# Editing a minibinder against a bacterial ferredoxin

The target is a bacterial ferredoxin: MTHVVTDNCIKCKYTDCVEVCPVDCFHEGPNFLAIDPAECIDCTLCVEVCPAHAIFEEDELPPDQGHFLAINADLASRWPVLDHILDAPPDADDWNGIANKLEYLDRGEAEHAAPADAKPHDITMKQS

The starting binder: SLEDEEAIKEFNEVIKKFEKIVSKVRKGDGKLSKKEIRRIVREFKELMRRVKKKVSKRSYRKLKMKIMVFMLELKKVLD

The predicted pose of the binder on its target:
């Protein structure tokens, strides 16, 4: 089982969860964080520290957030690992609690990681 | 390998130290603050990063499972 970053993280990206992840399973996008389900050890500490309350254990994922399971797996496969806490965007608090932010999710390519935006071992990845 | 075994030994010594701390807190019916939990996790992050460089992928996977078990115990003392 794994954990899932959901809608409220979009445009908030507080990154407190990264600080408490012992295996560095969080991957950084422009306005979102994604959990690599293959690396997650299901310890739930990230749930406790997220200011946006955006992270759920897979079995406790709200019904209207189910699509984030696949979104996390996909984005984590493309985005670089984040291993330290960052300052949140200046307007994060304005976005915290706003529902239905999926249209604002910047899936940007590792986004823009030109030759390296896919998996780490696939260096022949095409440019955008 | 000897390097693999030494890294695993270091890992086991660190995890045993923290298991002892958590056990003592639980026996006293106590809790650890979130600040104390973050410090423990930070030590494990650094340990896992060092160990990842020194051990096989198979050994690293086994150590991840040991961390998982420990983190479940740590959660029981979370304030």
């Amino acid at each position: 089982m794994t954990h899932v970053v959901t809608d409220n993280c979009i445009k908030c990206k507080y990154t407190d969860c990264v600080e408490v992840c012992p295996v560095d399973c969080f991957h950084e996008g422009p306005n979102f964080l994604a959990i690599d389900p293959a690396e997650c050890i299901d310890c739930t500490l990230c749930v406790e520290v997220c200011p946006a309350h955006a992270i759920f254990e897979e079995d406790e994922l709200p019904p209207d957030q189910g699509h984030f399971l696949a979104i996390n797996a996909d984005l984590a496969s493309r985005w670089p690992v984040l291993d330290h806490i960052l300052d949140a965007p200046p307007d994060a608090d304005d976005w915290n609690g706003i529902a239905n932010k999926l249209e604002y999710l910047d899936r940007g390519e590792a986004e823009h990681a030109a030759p390296a935006d896919a998996k780490p071992h696939d260096i022949t990845m095409k440019q955008s | 390998s000897l390097e693999d075994e030494e890294a695993i030994k270091e890992f086991n010594e660190v995890i045993k130290k923290f298991e002892k701390i958590v056990s003592k807190v639980r026996k006293g019916d106590g809790k650890l603050s979130k600040k104390e939990i973050r410090r423990i996790v930070r030590e494990f992050k650094e340990l896992m990063r060092r160990v990842k460089k020194k051990v096989s992928k198979r050994s690293y996977r086994k150590l991840k499972m040991k961390i998982m078990v420990f983190m479940l115990e740590l959660k029981k003392v979370l304030d």

Every structure and outcome here is computed, with no assay behind it.

## The binder's second and third helices

The first mutant changes binder arginine 38 to tyrosine and methionine 71 to lysine, leaving the predicted hold on the target looser. Neither it nor the starting design has a reliable placement on the target, so contacts cannot explain the difference. The start remains the working design.

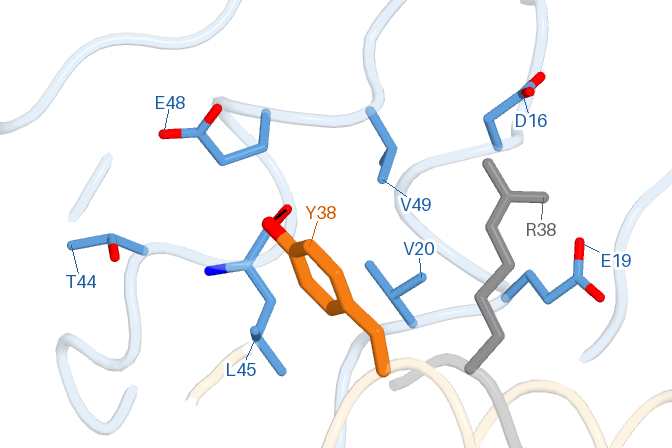
Arginine 38 to tyrosine, with target Asp16, Glu19 and Val20; the old side chain is gray, the new one orange and target residues blue. Each close-up shows one of several predicted models, with close polar atoms joined by dashes; a bond that most other predictions lack is treated as absent in the text.

With lysine 45 to isoleucine and lysine 64 to phenylalanine, the result is a loss in predicted binding. Again there is no trustworthy pose to interpret, and both lysines stay.

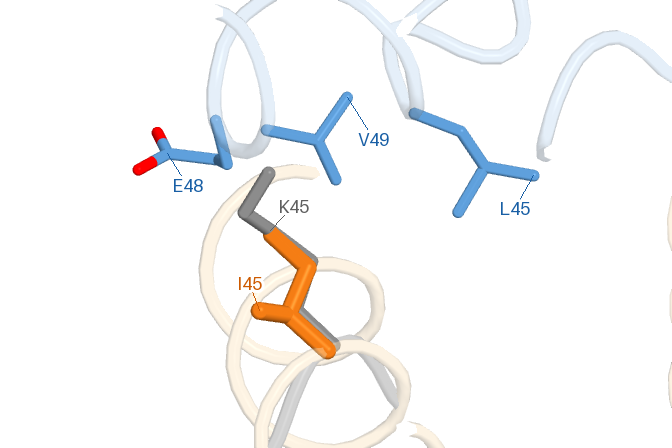
Lysine 45 to isoleucine, the old binder laid onto the new pose, with target Leu45, Glu48 and Val49.

Changing arginine 38 to leucine and methionine 68 to arginine greatly helps predicted binding. A credible pose appears, with the binder's Leu38, on helix 2, resting against target Glu19. On helix 3, Arg68 lies against target Ile41 and hydrogen-bonds to its backbone. Leucine can cover the greasy stem of a glutamate, while arginine offers reach and hydrogen-bond donors, so either edit could be responsible. This becomes the working design.

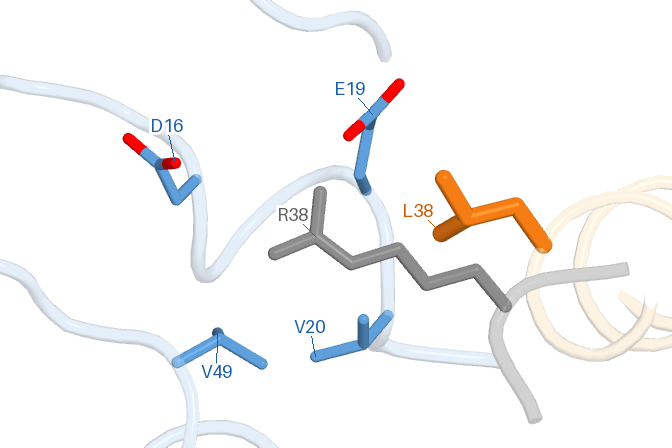
Arginine 38 to leucine, with target Asp16, Glu19 and Val20.

## Around target residues 18 to 24

For this binder, valine 41 to phenylalanine plus arginine 49 to glutamate severely hinders predicted binding, and the pose becomes uncertain. In the working design, Val41 touches target Val20, and Arg49 forms salt bridges with target Asp24 and Asp83. Glutamate would probably repel those acids, and phenylalanine may be too bulky. Neither edit is kept.

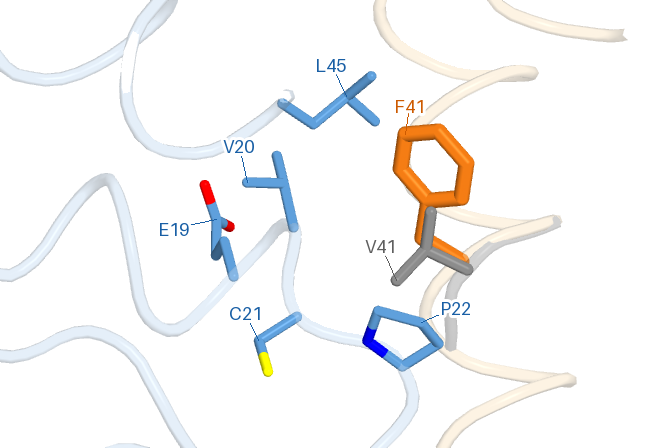
Valine 41 to phenylalanine, laid onto the earlier pose, with target Glu19, Val20 and Pro22.

Lysine 45 to arginine with methionine 71 to leucine leaves the modelled hold much looser, with no dependable pose. The binder's Lys45 normally hydrogen-bonds to the backbone of target Val18 and Cys21 and pairs with Asp24, while Met71 nestles against target Pro22, Cys43 and Leu45. These edits preserve charge and greasiness, so shape may matter at one or both sites. The originals stay.

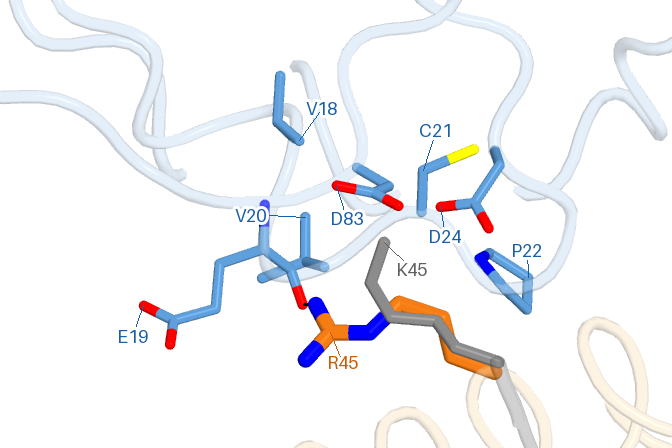
Lysine 45 to arginine, with target Val18, Cys21 and Asp24.

For lysine 45 to tyrosine and methionine 71 to serine, the predicted result is a heavy loss against the working design. No clear pose survives. Tyrosine lacks the charge to pair with target Asp24, and serine is probably too short and polar to replace methionine against target Pro22 and Leu45. Both are dropped.

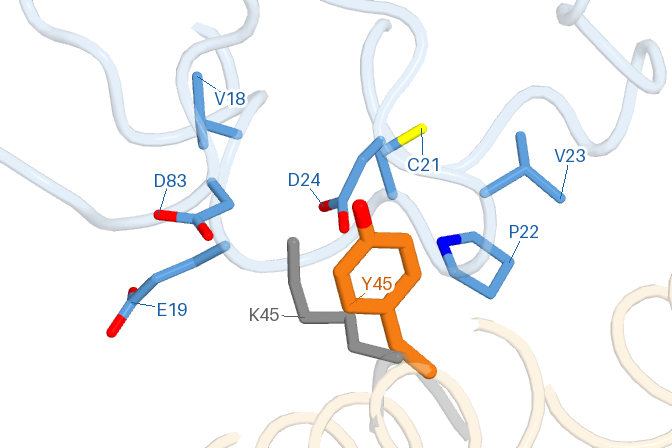
Lysine 45 to tyrosine, laid onto the earlier pose, with target Val18, Cys21 and Asp24.

## Helix 1 and the helix 3 face

Changing phenylalanine 18 to glutamine and serine 59 to threonine is about neutral for predicted binding. These binder positions, on helices 1 and 3, make no lasting contact with the target before or after, which probably explains the indifference. The working design is unchanged.

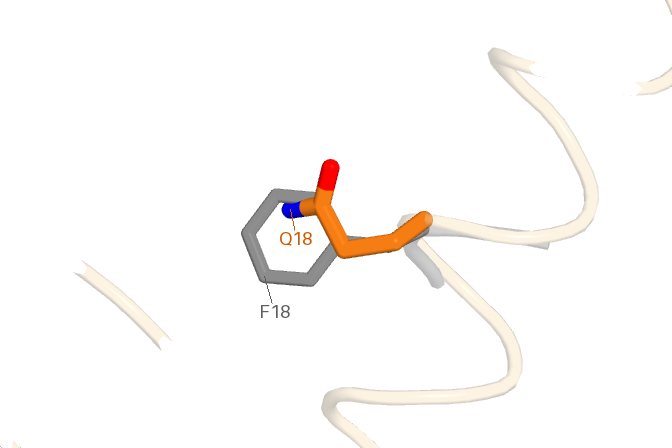
Phenylalanine 18 to glutamine, with no target residue close enough to draw.

Valine 41 to tyrosine with methionine 71 to phenylalanine badly hinders predicted binding. The binder no longer settles convincingly. Rigid rings may not fit where compact Val41 meets target Val20, or where flexible Met71 follows target Pro22, Cys43 and Leu45. The mutant is set aside.

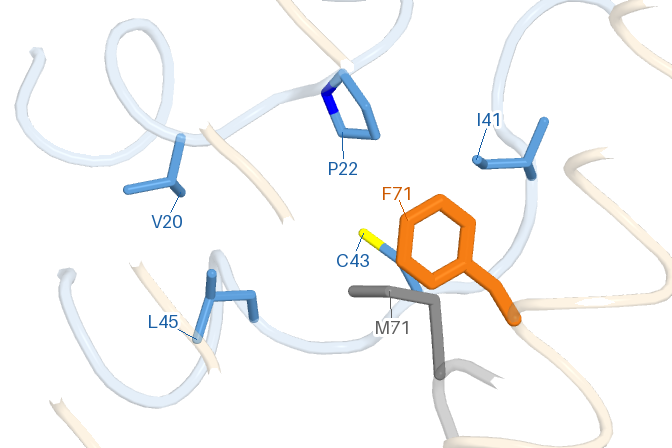
Methionine 71 to phenylalanine, with target Pro22, Cys43 and Leu45.

Glutamate 46 to arginine and isoleucine 67 to valine leave the predicted hold tighter. Binder position 46 has no steady target contact either way, and Val67 touches target Pro22 and Ile41 just as isoleucine does. Elsewhere, the binder's Lys45 now leans on target Asp24, and its Tyr60 gains a hydrogen bond to target Glu39. Added positive charge may suit this acidic target, or the smaller valine may let the helix settle. Both edits enter the working design.

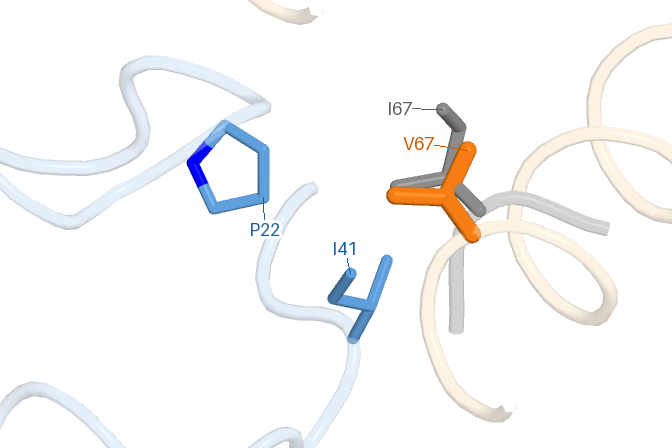
Isoleucine 67 to valine, with target Pro22 and Ile41.

## Target Asp24 and Glu48

With lysine 45 to arginine and leucine 78 to glutamine, the result is a large loss in predicted binding. Arg45 keeps the salt bridge to target Asp24 but gives up the backbone hydrogen bond to target Val18. Binder position 78 only grazes target Leu45 and Glu48 in either form. The binder also loses Tyr60's bond to target Glu39 and Leu72's contact with target Cys43, hinting that arginine's broader tip shifts the fit. Neither edit is retained.

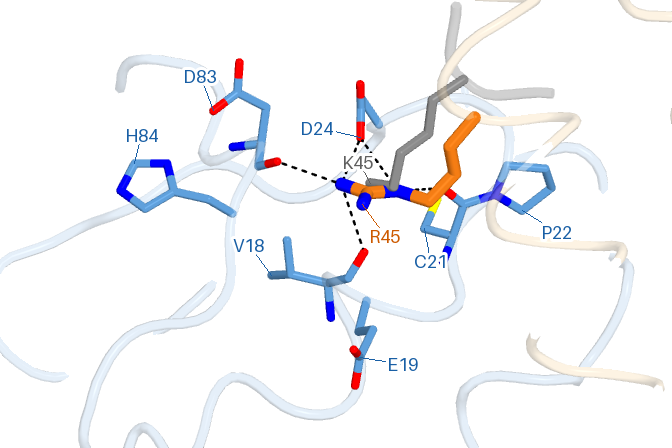
Lysine 45 to arginine, with target Val18, Cys21, Asp24 and Asp83.

Changing lysine 45 to arginine and lysine 75 to glutamate sharply hurts predicted binding. Arg45 hydrogen-bonds along the target backbone but loses the salt bridge to Asp24. On helix 3, Glu75 still touches target Leu45 but forfeits lysine's hydrogen bond to Thr44 and salt bridge to Glu48, an acid it probably repels. New packing of binder Arg49 on target Asp83 does not compensate, and both lysines stay.

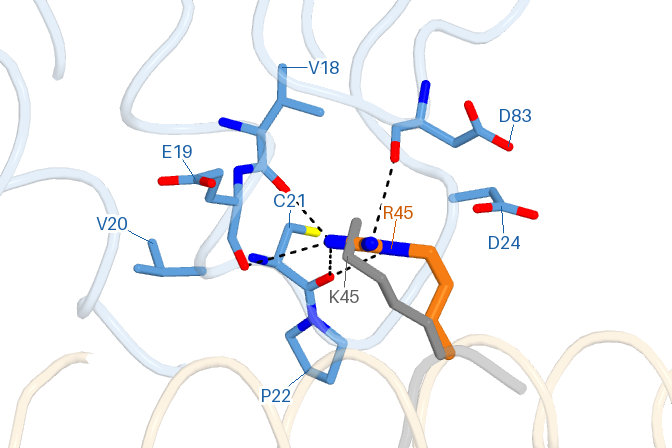
Lysine 45 to arginine, with target Val18, Glu19, Cys21 and Asp24.

## Target Glu39 and Ile41

For this binder, tyrosine 60 to asparagine plus arginine 68 to valine strongly hinders predicted binding, leaving the pose in doubt. Asparagine may be too short to reach target Glu39 as Tyr60 does, and valine's side chain cannot reproduce Arg68's hydrogen bond to the backbone of target Ile41. The working design stands.

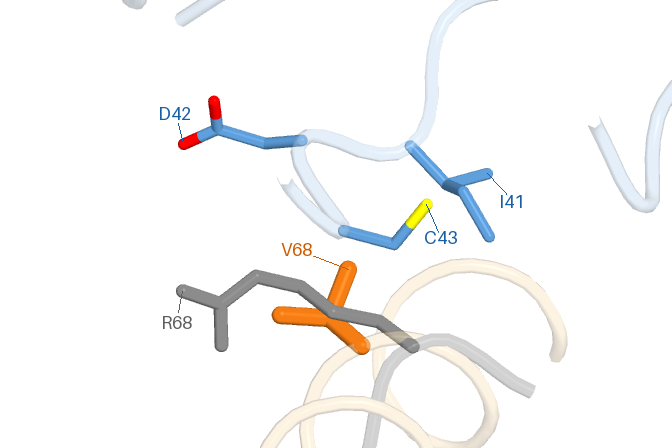
Arginine 68 to valine, with target Ile41, Asp42 and Cys43.

Methionine 48 to tyrosine and tyrosine 60 to lysine leave the modelled hold tighter. Tyr48, on helix 2, keeps methionine's contact with target Val23 and adds a hydrogen bond to Glu39. Lys60 replaces tyrosine's hydrogen bond to that glutamate with a salt bridge. The binder's Lys52 loses its own bridge to Glu39, but its Lys64 now lies against that residue and its Leu78 against target Glu48. A hydroxyl and a positive charge plausibly complement each other around Glu39, and both edits join the working design.

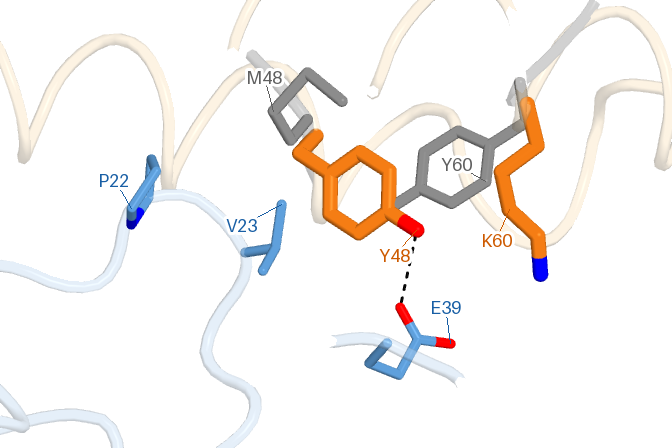
Methionine 48 to tyrosine and tyrosine 60 to lysine, with target Pro22, Val23 and Glu39.

## The patches at target Glu39 and Thr44

For lysine 60 to tyrosine and lysine 75 to leucine, the predicted result is a steep loss. Tyr60 offers target Glu39 a hydrogen bond instead of a salt bridge, and binder Lys64 stops packing there. Leu75 keeps contact with target Leu45 but loses Thr44 and Glu48. Both edits remove positive charge near an acid, so either could be costly. They are discarded.

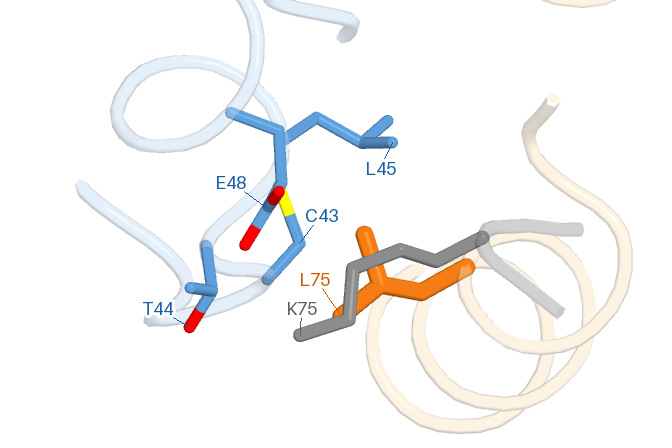
Lysine 75 to leucine, with target Thr44, Leu45 and Glu48.

Changing lysine 60 to tyrosine and aspartate 79 to glutamine greatly hurts predicted binding. The salt bridge to target Glu39 again becomes a hydrogen bond. Binder Tyr48 gains contact with target Pro22 but loses its bond to Glu39, while binder Lys64 and Lys75 lose packing on target Glu39 and Leu45, respectively. Position 79, at the binder's tip, has no steady contact either way, making the loss of Lys60 the likelier cause. Neither edit is kept.

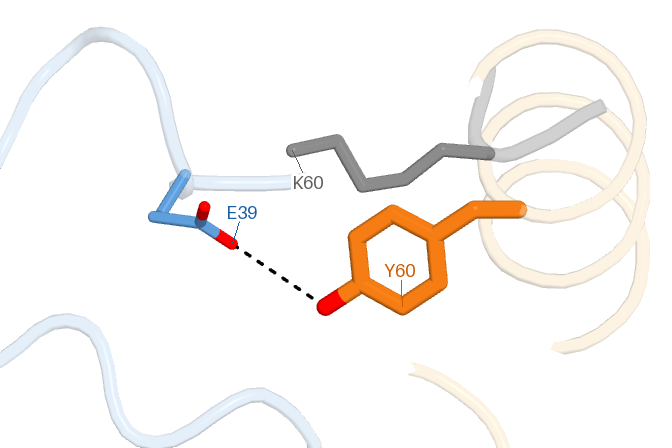
Lysine 60 to tyrosine, with target Glu39.

Lysine 75 to leucine with valine 77 to isoleucine markedly hinders predicted binding. Leu75 again touches only target Leu45, without lysine's hydrogen bond to Thr44, and binder Leu72 and Leu78 slip off target Cys43 and Glu48. Position 77 stays off the interface, which suggests that position 75 needs a polar tip as well as a greasy stem. The working design is unchanged.

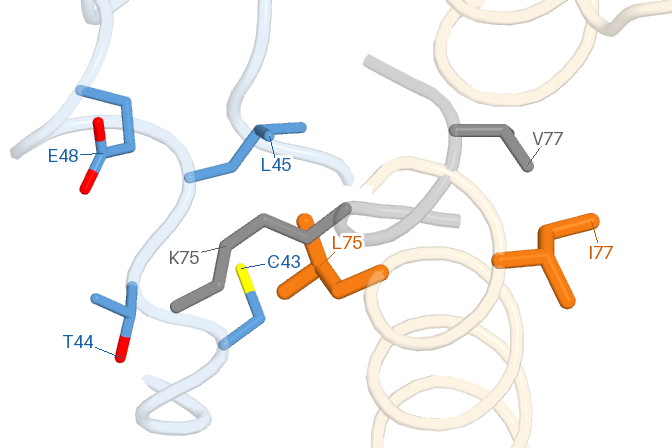
Lysine 75 to leucine and valine 77 to isoleucine, with target Cys43, Thr44, Leu45 and Glu48.

## Helix 2 beside target Val23 and Asp24

Lysine 34 to arginine and lysine 45 to isoleucine leave the predicted hold far looser, with no reliable pose. The binder's Lys34 only brushes target Asp16, whereas Lys45 bonds to the target backbone and pairs with Asp24. Isoleucine's side chain can do neither, so it is the stronger suspect. Both lysines remain.

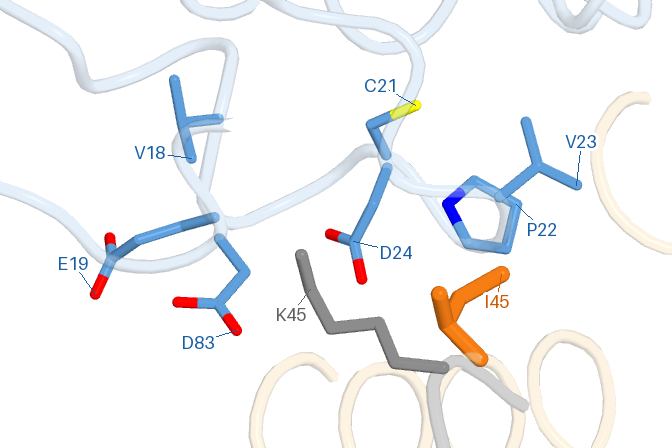
Lysine 45 to isoleucine, laid onto the earlier pose, with target Val18, Cys21 and Asp24.

With tyrosine 48 to tryptophan and leucine 72 to isoleucine, the result is a large loss in predicted binding. Trp48 still covers target Val23 but, lacking the hydroxyl, makes no bond to Glu39. Ile72, which branches closer to the backbone, loses leucine's contact with target Cys43. Binder Lys64 and Leu78 also lose packing. Either edit may be to blame, and neither is kept.

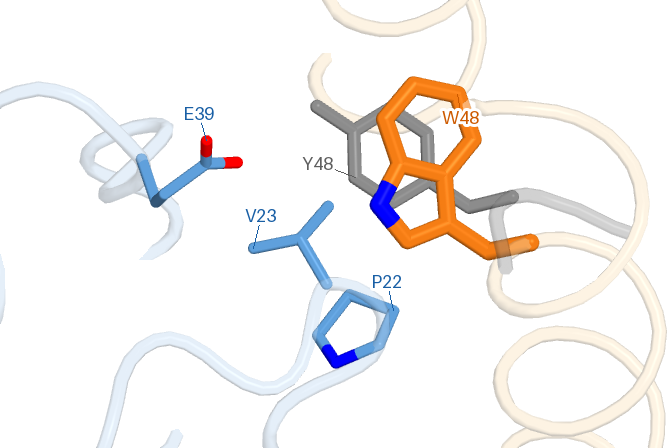
Tyrosine 48 to tryptophan, with target Pro22, Val23 and Glu39.

## The whole interface

The best design overall carries Leu38, Arg46, Tyr48, Lys60, Val67 and Arg68. It has a confidently modelled interface and is predicted to bind far better than the start.

Its sequence: SLEDEEAIKEFNEVIKKFEKIVSKVRKGDGKLSKKEILRIVREFKRLYRRVKKKVSKRSKRKLKMKVRVFMLELKKVLD

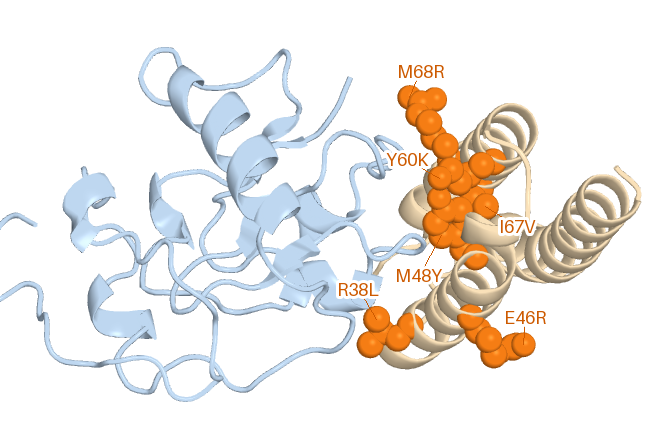
The final complex, target pale blue and binder pale orange, with side chains that differ from the start as orange spheres.

Edits always come in pairs here, so preferences at single positions are inferences. The predictions favor positive side chains and hydrogen-bond donors facing the target's acids and exposed backbone. On helix 2, that means Lys45 at target Val18, Cys21 and Asp24, Arg49 at Asp24 and Asp83, and Tyr48 spanning Val23 and Glu39. On helix 3, it means Lys60 and Lys64 at target Glu39, Arg68 at Ile41, and Lys75 at Thr44 and Glu48.

Alongside these, the predictions favor nonpolar side chains of modest bulk: binder Leu38 on target Glu19, Val41 on Val20, Val67 on Pro22 and Ile41, Met71 on Pro22 and Cys43, Leu72 on Cys43, and Leu78 on Glu48.

They argue against acids at binder positions 49 and 75, aromatic rings at 41 and 71, and removing the charge at 60 or 75. Above all, they favor leaving Lys45 alone: every mutant that replaces it, even with arginine, is predicted to bind worse.